The target is subunit 5 of the actin-related protein 2/3 complex from Trypanozoon, possibly just one domain of it. Its binding site is mostly helical, and a 71-residue minibinder meets it chiefly through the binder's third and fourth helices.

Target sequence: MKELKELLDQIQQTTYSQLTSAAVKEVSSQLHTKGTSSSEIKHVLQGINERQQDTLMKVLYFCLDRDAKNSKTYLLWHAELHNITGTGSILRVMAEKNKNYDAQNKSNEKK

Starting binder: SSLPDELVNLIEKIENEGASKDFVKEGLRLVEEARPKLSDEKYEAVVDVIKNGTASSIIAAADVVLFFVMN

Predicted structure:
């Protein structure tokens, strides 16, 4: 059984736009099994490093987009992760999103 | 739009000042403005998290709403 940190390492090089539901399936499964309380989430997060935290934030935004039925679980992880990382990790995800947003927004604007 | 600017402003205020009941109310108002961009499940989750009333919970909810509003 792979640990969460090993799963995060495996997808670290995948950008937000390259993520798929298949790629995050094992991570999301562990978020549901290990994310039943704030104290459990804090414990799990103590075991991962800064690169893994950034990767997890990326996965959380992806899951919030693609798996809305479980949004409360993902928000609980997001809140605890934000306490550790501050806004820097969020800004990095937003920067990747903004590249796709700018391209999509330009194609959607009719002049 | 003004909605993304309002969400960013709320986040900055909380980072500088900490949480307050006024910021909870502002967060809930902004979530209502964002309602068309949120599925029922996302809406419920965001509202519940903002009602926790801590700085981290309000910021997390506002960041998620901002992400989907900018989509």

All structures and effects of sequence changes here are inferred from computer predictions, not measured. Each variant is built on the best design so far, called the working design, and compared with it.

Q: What consequence do Glu41Asp and Ser57Gln have for binding?

A: Predicted binding becomes much stronger, and both changes enter the working design. In binder helix 3, the shorter Asp41 keeps glutamate's charge and its contacts with target Ala68 and Lys69. In helix 4, Gln57 grazes target Ser38 and Ala79, where serine had no lasting contact. Elsewhere, binder Ala60 and Asp63 gain packing against target His82, while binder Asp48 loses its salt bridge to target Lys72. These mixed shifts do not explain so large a gain, and neither change can be credited alone.

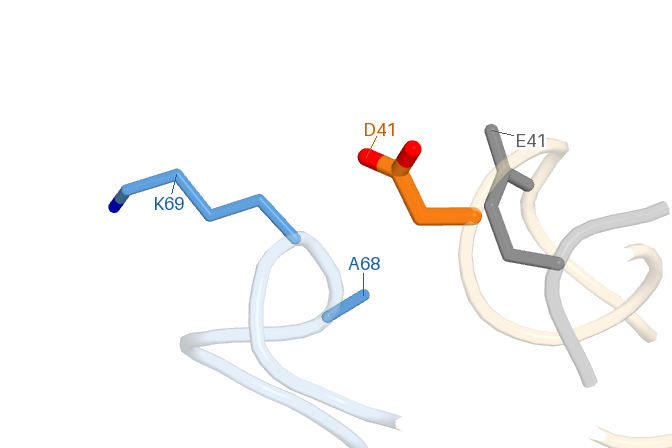
Glu41Asp beside target Ala68 and Lys69, with the old side chain gray, the new one orange and target residues blue. Throughout, dashed lines are the polar contacts of just the one model drawn; the text follows the consensus of the predictions, so the two can differ.

Q: If Ala45Ile goes into the binder, is the complex more or less stable?

A: Much less stable, by prediction, so alanine stays. This helix 3 residue rests against target Ser71, and with isoleucine the binder cannot be placed reliably. The gap probably suits a methyl group better than a bulky, branched side chain.

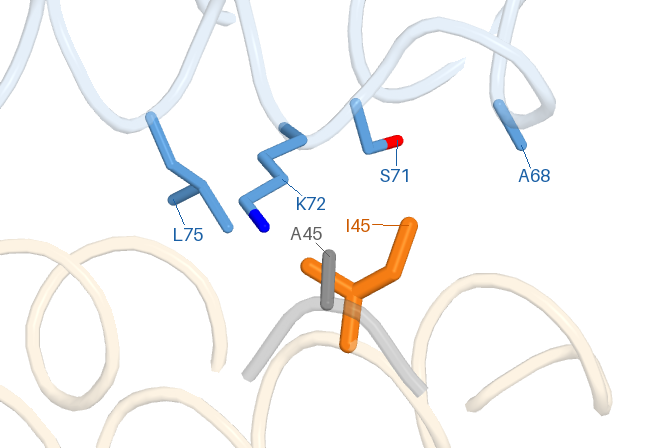
Ala45Ile with target Ala68, Ser71, Lys72 and Leu75.

Q: What do Ala60Phe and Asp63His do to the interaction?

A: They are predicted to loosen it greatly, and both are dropped. In binder helix 4, Ala60 lies against target Ala79 and His82, while Asp63 hydrogen-bonds to that histidine and touches target Ile90. The variant has no dependable bound structure. Two new rings may crowd this patch, though either change could be responsible.

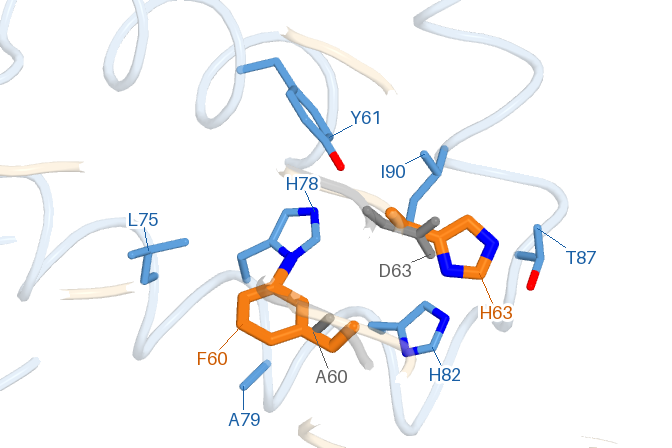
Ala60Phe and Asp63His near target His78, Ala79, His82 and Ile90.

Q: True or false: does Phe67Leu weaken binding?

A: True, predicted binding is far weaker, so phenylalanine remains. From helix 4, its ring reaches target Tyr16, Tyr61, Val93, Met94 and Lys97. With leucine, the binder's placement becomes uncertain. Leucine is also hydrophobic, which suggests that this pocket needs the size or flat shape of the ring.

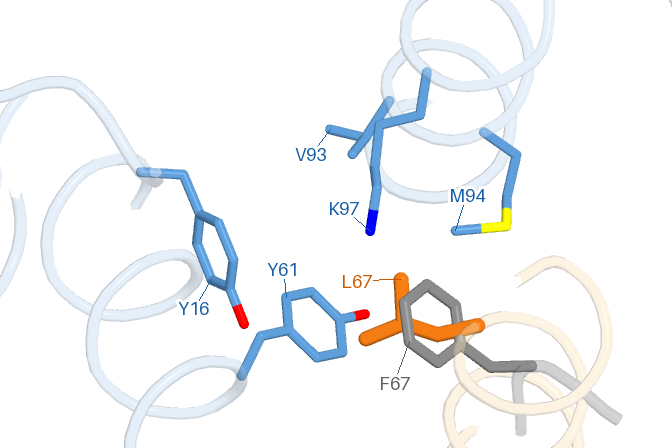
Phe67Leu among target Tyr16, Tyr61, Val93, Met94 and Lys97.

Q: Can Phe23Arg and Ala60Ser be regarded as beneficial for engaging the target?

A: Yes, the pair is predicted to help and is carried forward. Position 23, in binder helix 2, has no persistent target contact before or after. Ser60 keeps alanine's contacts with target Ala79 and His82, and adds hydrogen bonds to target His78 and the backbone of Ala79. A small hydroxyl finding partners in a tight space is a plausible cause, although the serine is not tested alone.

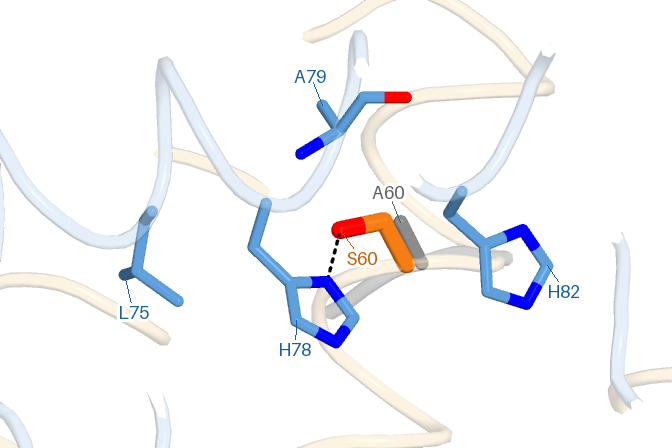
Ala60Ser with target Leu75, His78, Ala79 and His82.

Q: What consequence does Val64Leu have for binding?

A: Modelled binding becomes much weaker, and valine is retained. Both side chains, from binder helix 4, touch target Tyr61, Leu64, Leu75 and His78, so the contacts do not explain the loss. The longer leucine may fit poorly in a space that valine already fills.

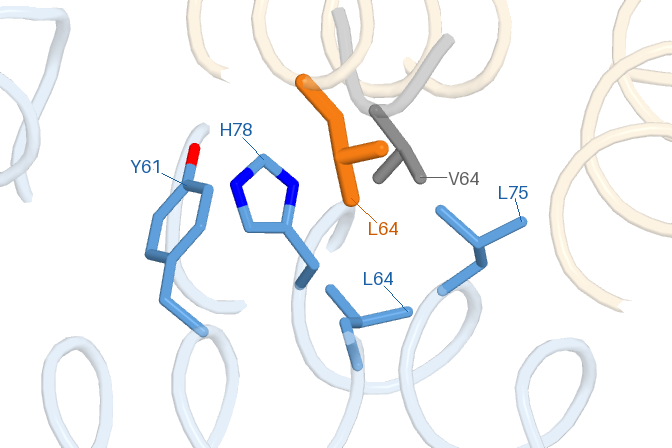
Binder Val64Leu facing target Tyr61, Leu64, Leu75 and His78.

Q: With Asp63Phe in the binder, is the complex more or less stable?

A: More stable in the prediction, so Phe63 joins the working design. It gives up aspartate's hydrogen bond to target His82, still lies against His82 and Ile90, and also reaches target Thr87. This partly nonpolar surface seems to suit an aromatic ring better than a charged carboxylate, which is costly to shield from water.

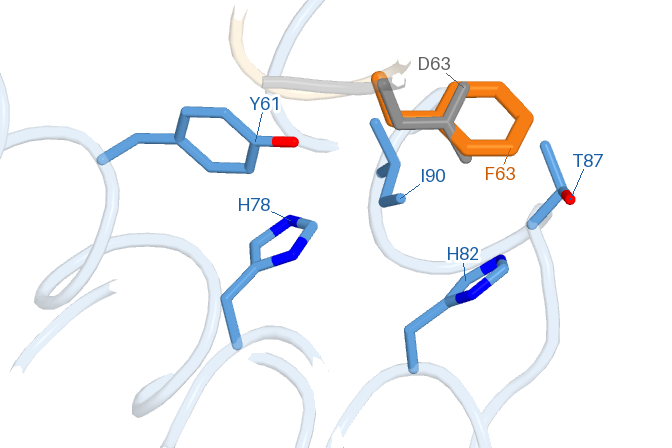
Asp63Phe near target His82, Thr87 and Ile90.

Q: What does Lys42Trp do to the interaction?

A: Nothing notable is predicted, so lysine stays. Either residue at this helix 3 position hydrogen-bonds to the backbone of target Leu64. Tryptophan also spreads over target Leu64, Ala68, Ser71, Tyr74 and Leu75, while binder Phe67 exchanges some of its neighbors. More contact does not necessarily make a better design.

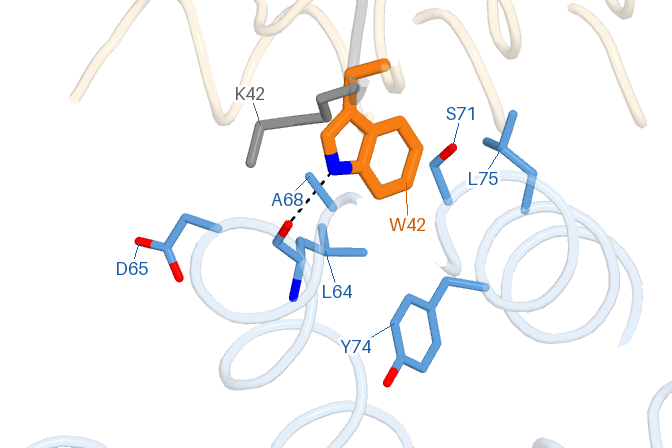
Lys42Trp with target Leu64, Ala68, Ser71, Tyr74 and Leu75.

Q: Is it true or false that Asp41Gly with Val46Ile weakens binding?

A: False; computed binding barely shifts, and neither change is kept. Asp41 rests on target Ala68 and Lys69, whereas glycine only brushes target Ala68 and Ser71. At position 46 in binder helix 3, valine and isoleucine both just reach target Leu75. Unless the changes offset each other, the aspartate side chain appears dispensable.

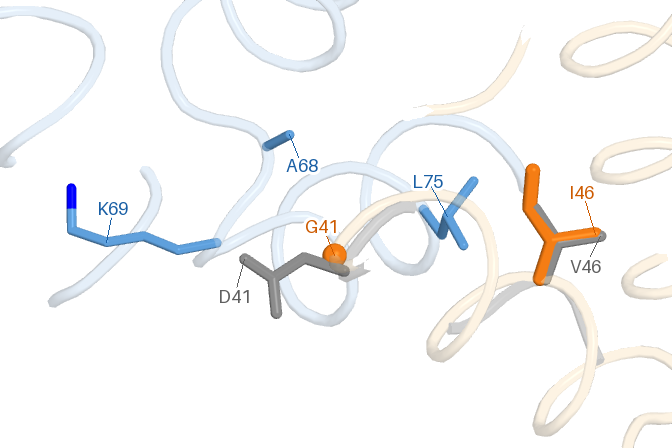
Asp41Gly and Val46Ile near target Ala68, Lys69 and Leu75.

Q: Can Phe63Tyr be counted as beneficial?

A: No, it is predicted to be inconsequential, and Phe63 remains. Tyrosine covers the same target residues, His82, Thr87 and Ile90, and adds a hydrogen bond to Thr87. That bond may merely replace one the hydroxyl would make with water.

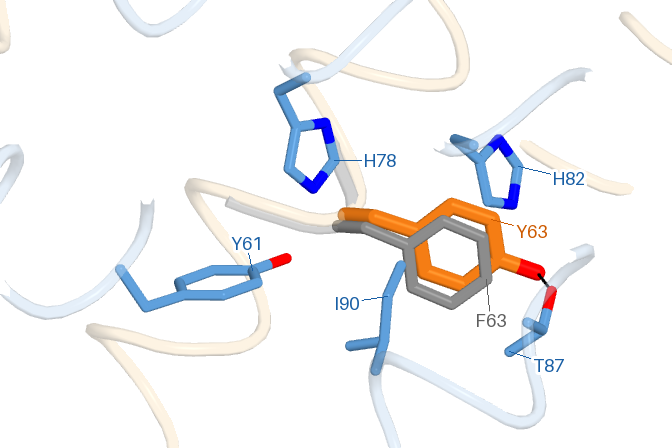
Phe63Tyr beside target His82, Thr87 and Ile90.

Q: What follows for binding from Asp41Ile?

A: Binding is expected to weaken, so aspartate stays. Isoleucine keeps the contact with target Lys69 but loses the one with Ala68. Since glycine is tolerated here in a paired change, lost charge or contact is an unlikely full explanation. A branched, hydrophobic side chain may sit awkwardly against this target loop.

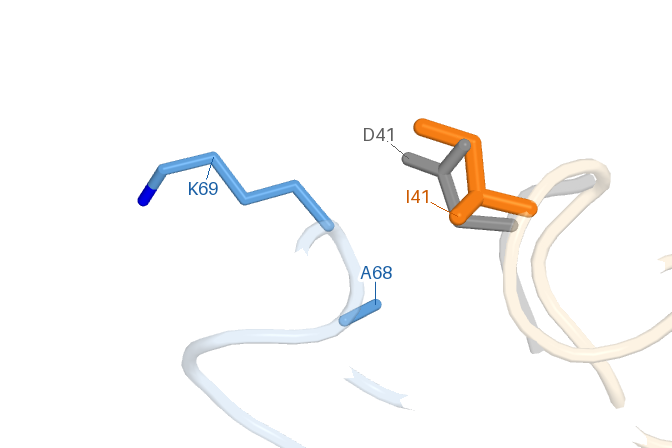
Asp41Ile next to target Ala68 and Lys69.

Q: If Ser39Ala and Val46Leu go in together, is the complex more or less stable?

A: About equally stable, as modelled, and the working design stands. Position 39, in a binder loop, skims target Ala68 with either residue. Leu46 meets target Leu75 more fully than valine does, while binder Asp41 loses touch with target Ala68. These look like minor adjustments at the rim of the interface.

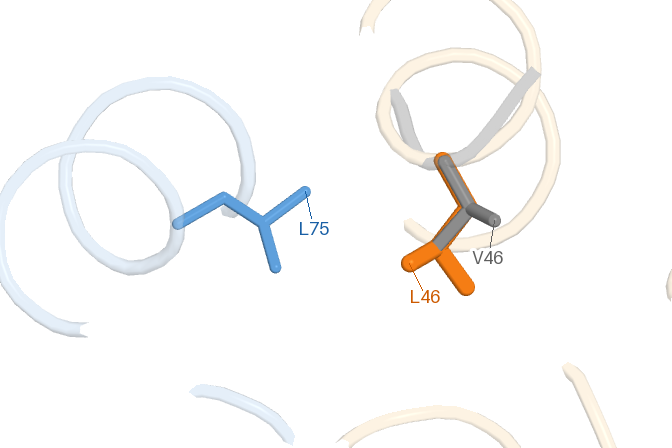
Val46Leu beside target Leu75.

Q: What do Phe63Ser and Leu66Trp do to the interaction?

A: It is predicted to hold about steady, and the pair is not adopted. Ser63 has only glancing contacts where the ring covered target His82, Thr87 and Ile90. One turn along helix 4, Trp66 settles against target Leu91 and Met94, where leucine had no consistent contact. The new packing may compensate for the old, though neither change is tested separately.

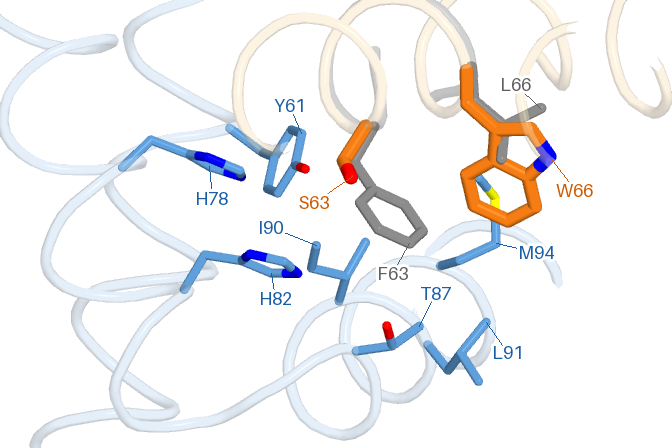
Phe63Ser and Leu66Trp with target His82, Thr87, Ile90, Leu91 and Met94.

Q: True or false: do Ser39Asn and Asp41His make a weaker binder?

A: False; predicted binding hardly moves, and both are left out. Asn39 grazes target Ala68 as serine does, and His41 preserves aspartate's contacts with target Ala68 and Lys69. Again, position 41 does not seem to need a negative charge.

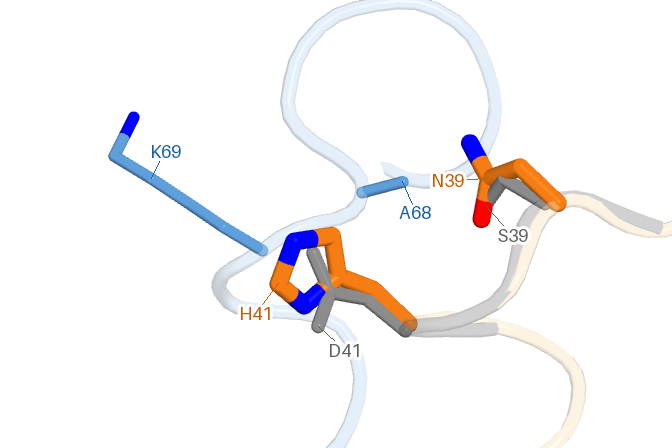
Ser39Asn and Asp41His near target Ala68 and Lys69.

Q: Can Ala45Leu be regarded as beneficial for engaging the target?

A: No, it is predicted to be strongly detrimental, so alanine is kept. Leucine retains the contacts with target Ser71 and Lys72 and adds Leu75, but binder Asp41 loses target Lys69 and binder Phe67 loses target Val93. Together with the isoleucine result, this suggests that bulk here disturbs how the binder sits.

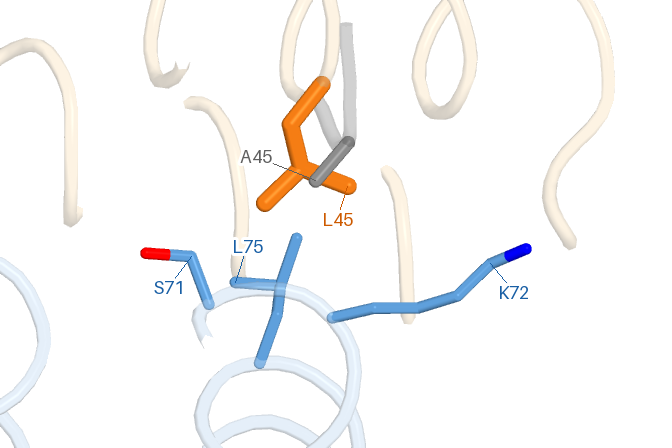
Ala45Leu against target Ser71, Lys72 and Leu75.

Q: What consequence does Val64Lys have for binding?

A: Predicted binding becomes far weaker, and valine stays. Binder Val64 nestles among target Leu64, Leu75 and His78, whereas the lysine variant yields no trustworthy arrangement of the complex. Burying a charge there is probably costly, and the leucine result suggests that extra length is also unwelcome.

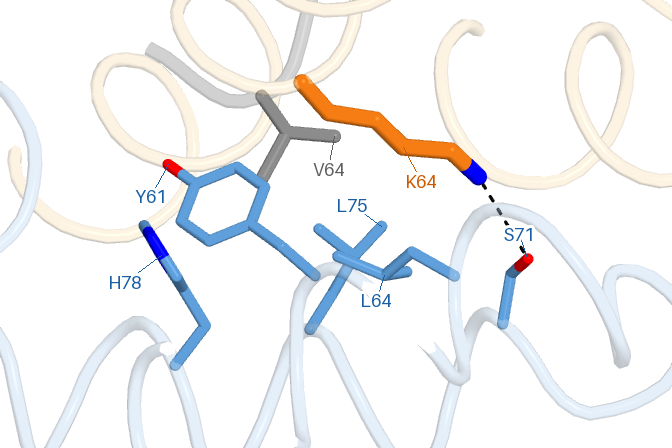
Binder Val64Lys with target Tyr61, Leu64, Ser71, Leu75 and His78.

The best design overall carries Phe23Arg, Glu41Asp, Ser57Gln, Ala60Ser and Asp63Phe. It ranks far above the start, and its interface is predicted with confidence.

Final binder: SSLPDELVNLIEKIENEGASKDRVKEGLRLVEEARPKLSDDKYEAVVDVIKNGTASQIISAAFVVLFFVMN

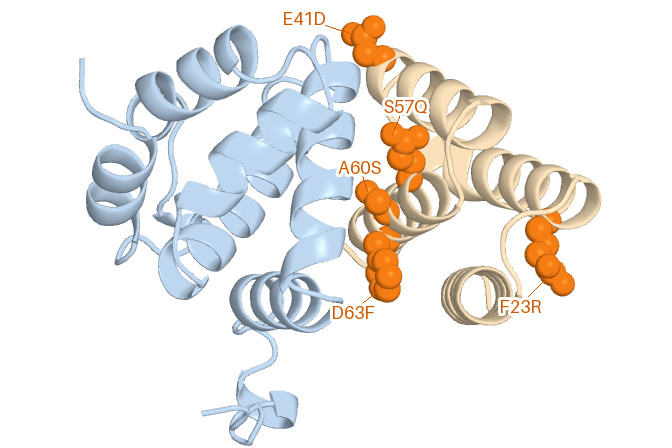
The final complex, with the target pale blue, the binder pale orange and side chains that differ from the start as orange spheres.

For this target, the predictions favor a closely fitted helix 4 on the binder. It carries an aromatic Phe67 against target Tyr61, Val93, Met94 and Lys97, and a compact, nonpolar Val64 against target Leu64, Leu75 and His78. A small hydrogen-bonding residue such as Ser60 appears to suit target His78 and Ala79. At binder position 63, phenylalanine or tyrosine serves the patch around target His82 and Ile90, although serine does about as well when paired with Trp66. Binder Val49, Phe68 and Asn71 also make contact, but their preferences are untested.

On binder helix 3, the predictions favor a small Ala45 opposite target Ser71 and Lys72, while positions 41, 42 and 46 and the nearby loop position 39 allow more variety. The binder changes to avoid are bulk at 45, leucine or lysine at 64, leucine at 67, isoleucine at 41, and the combination of Phe60 with His63.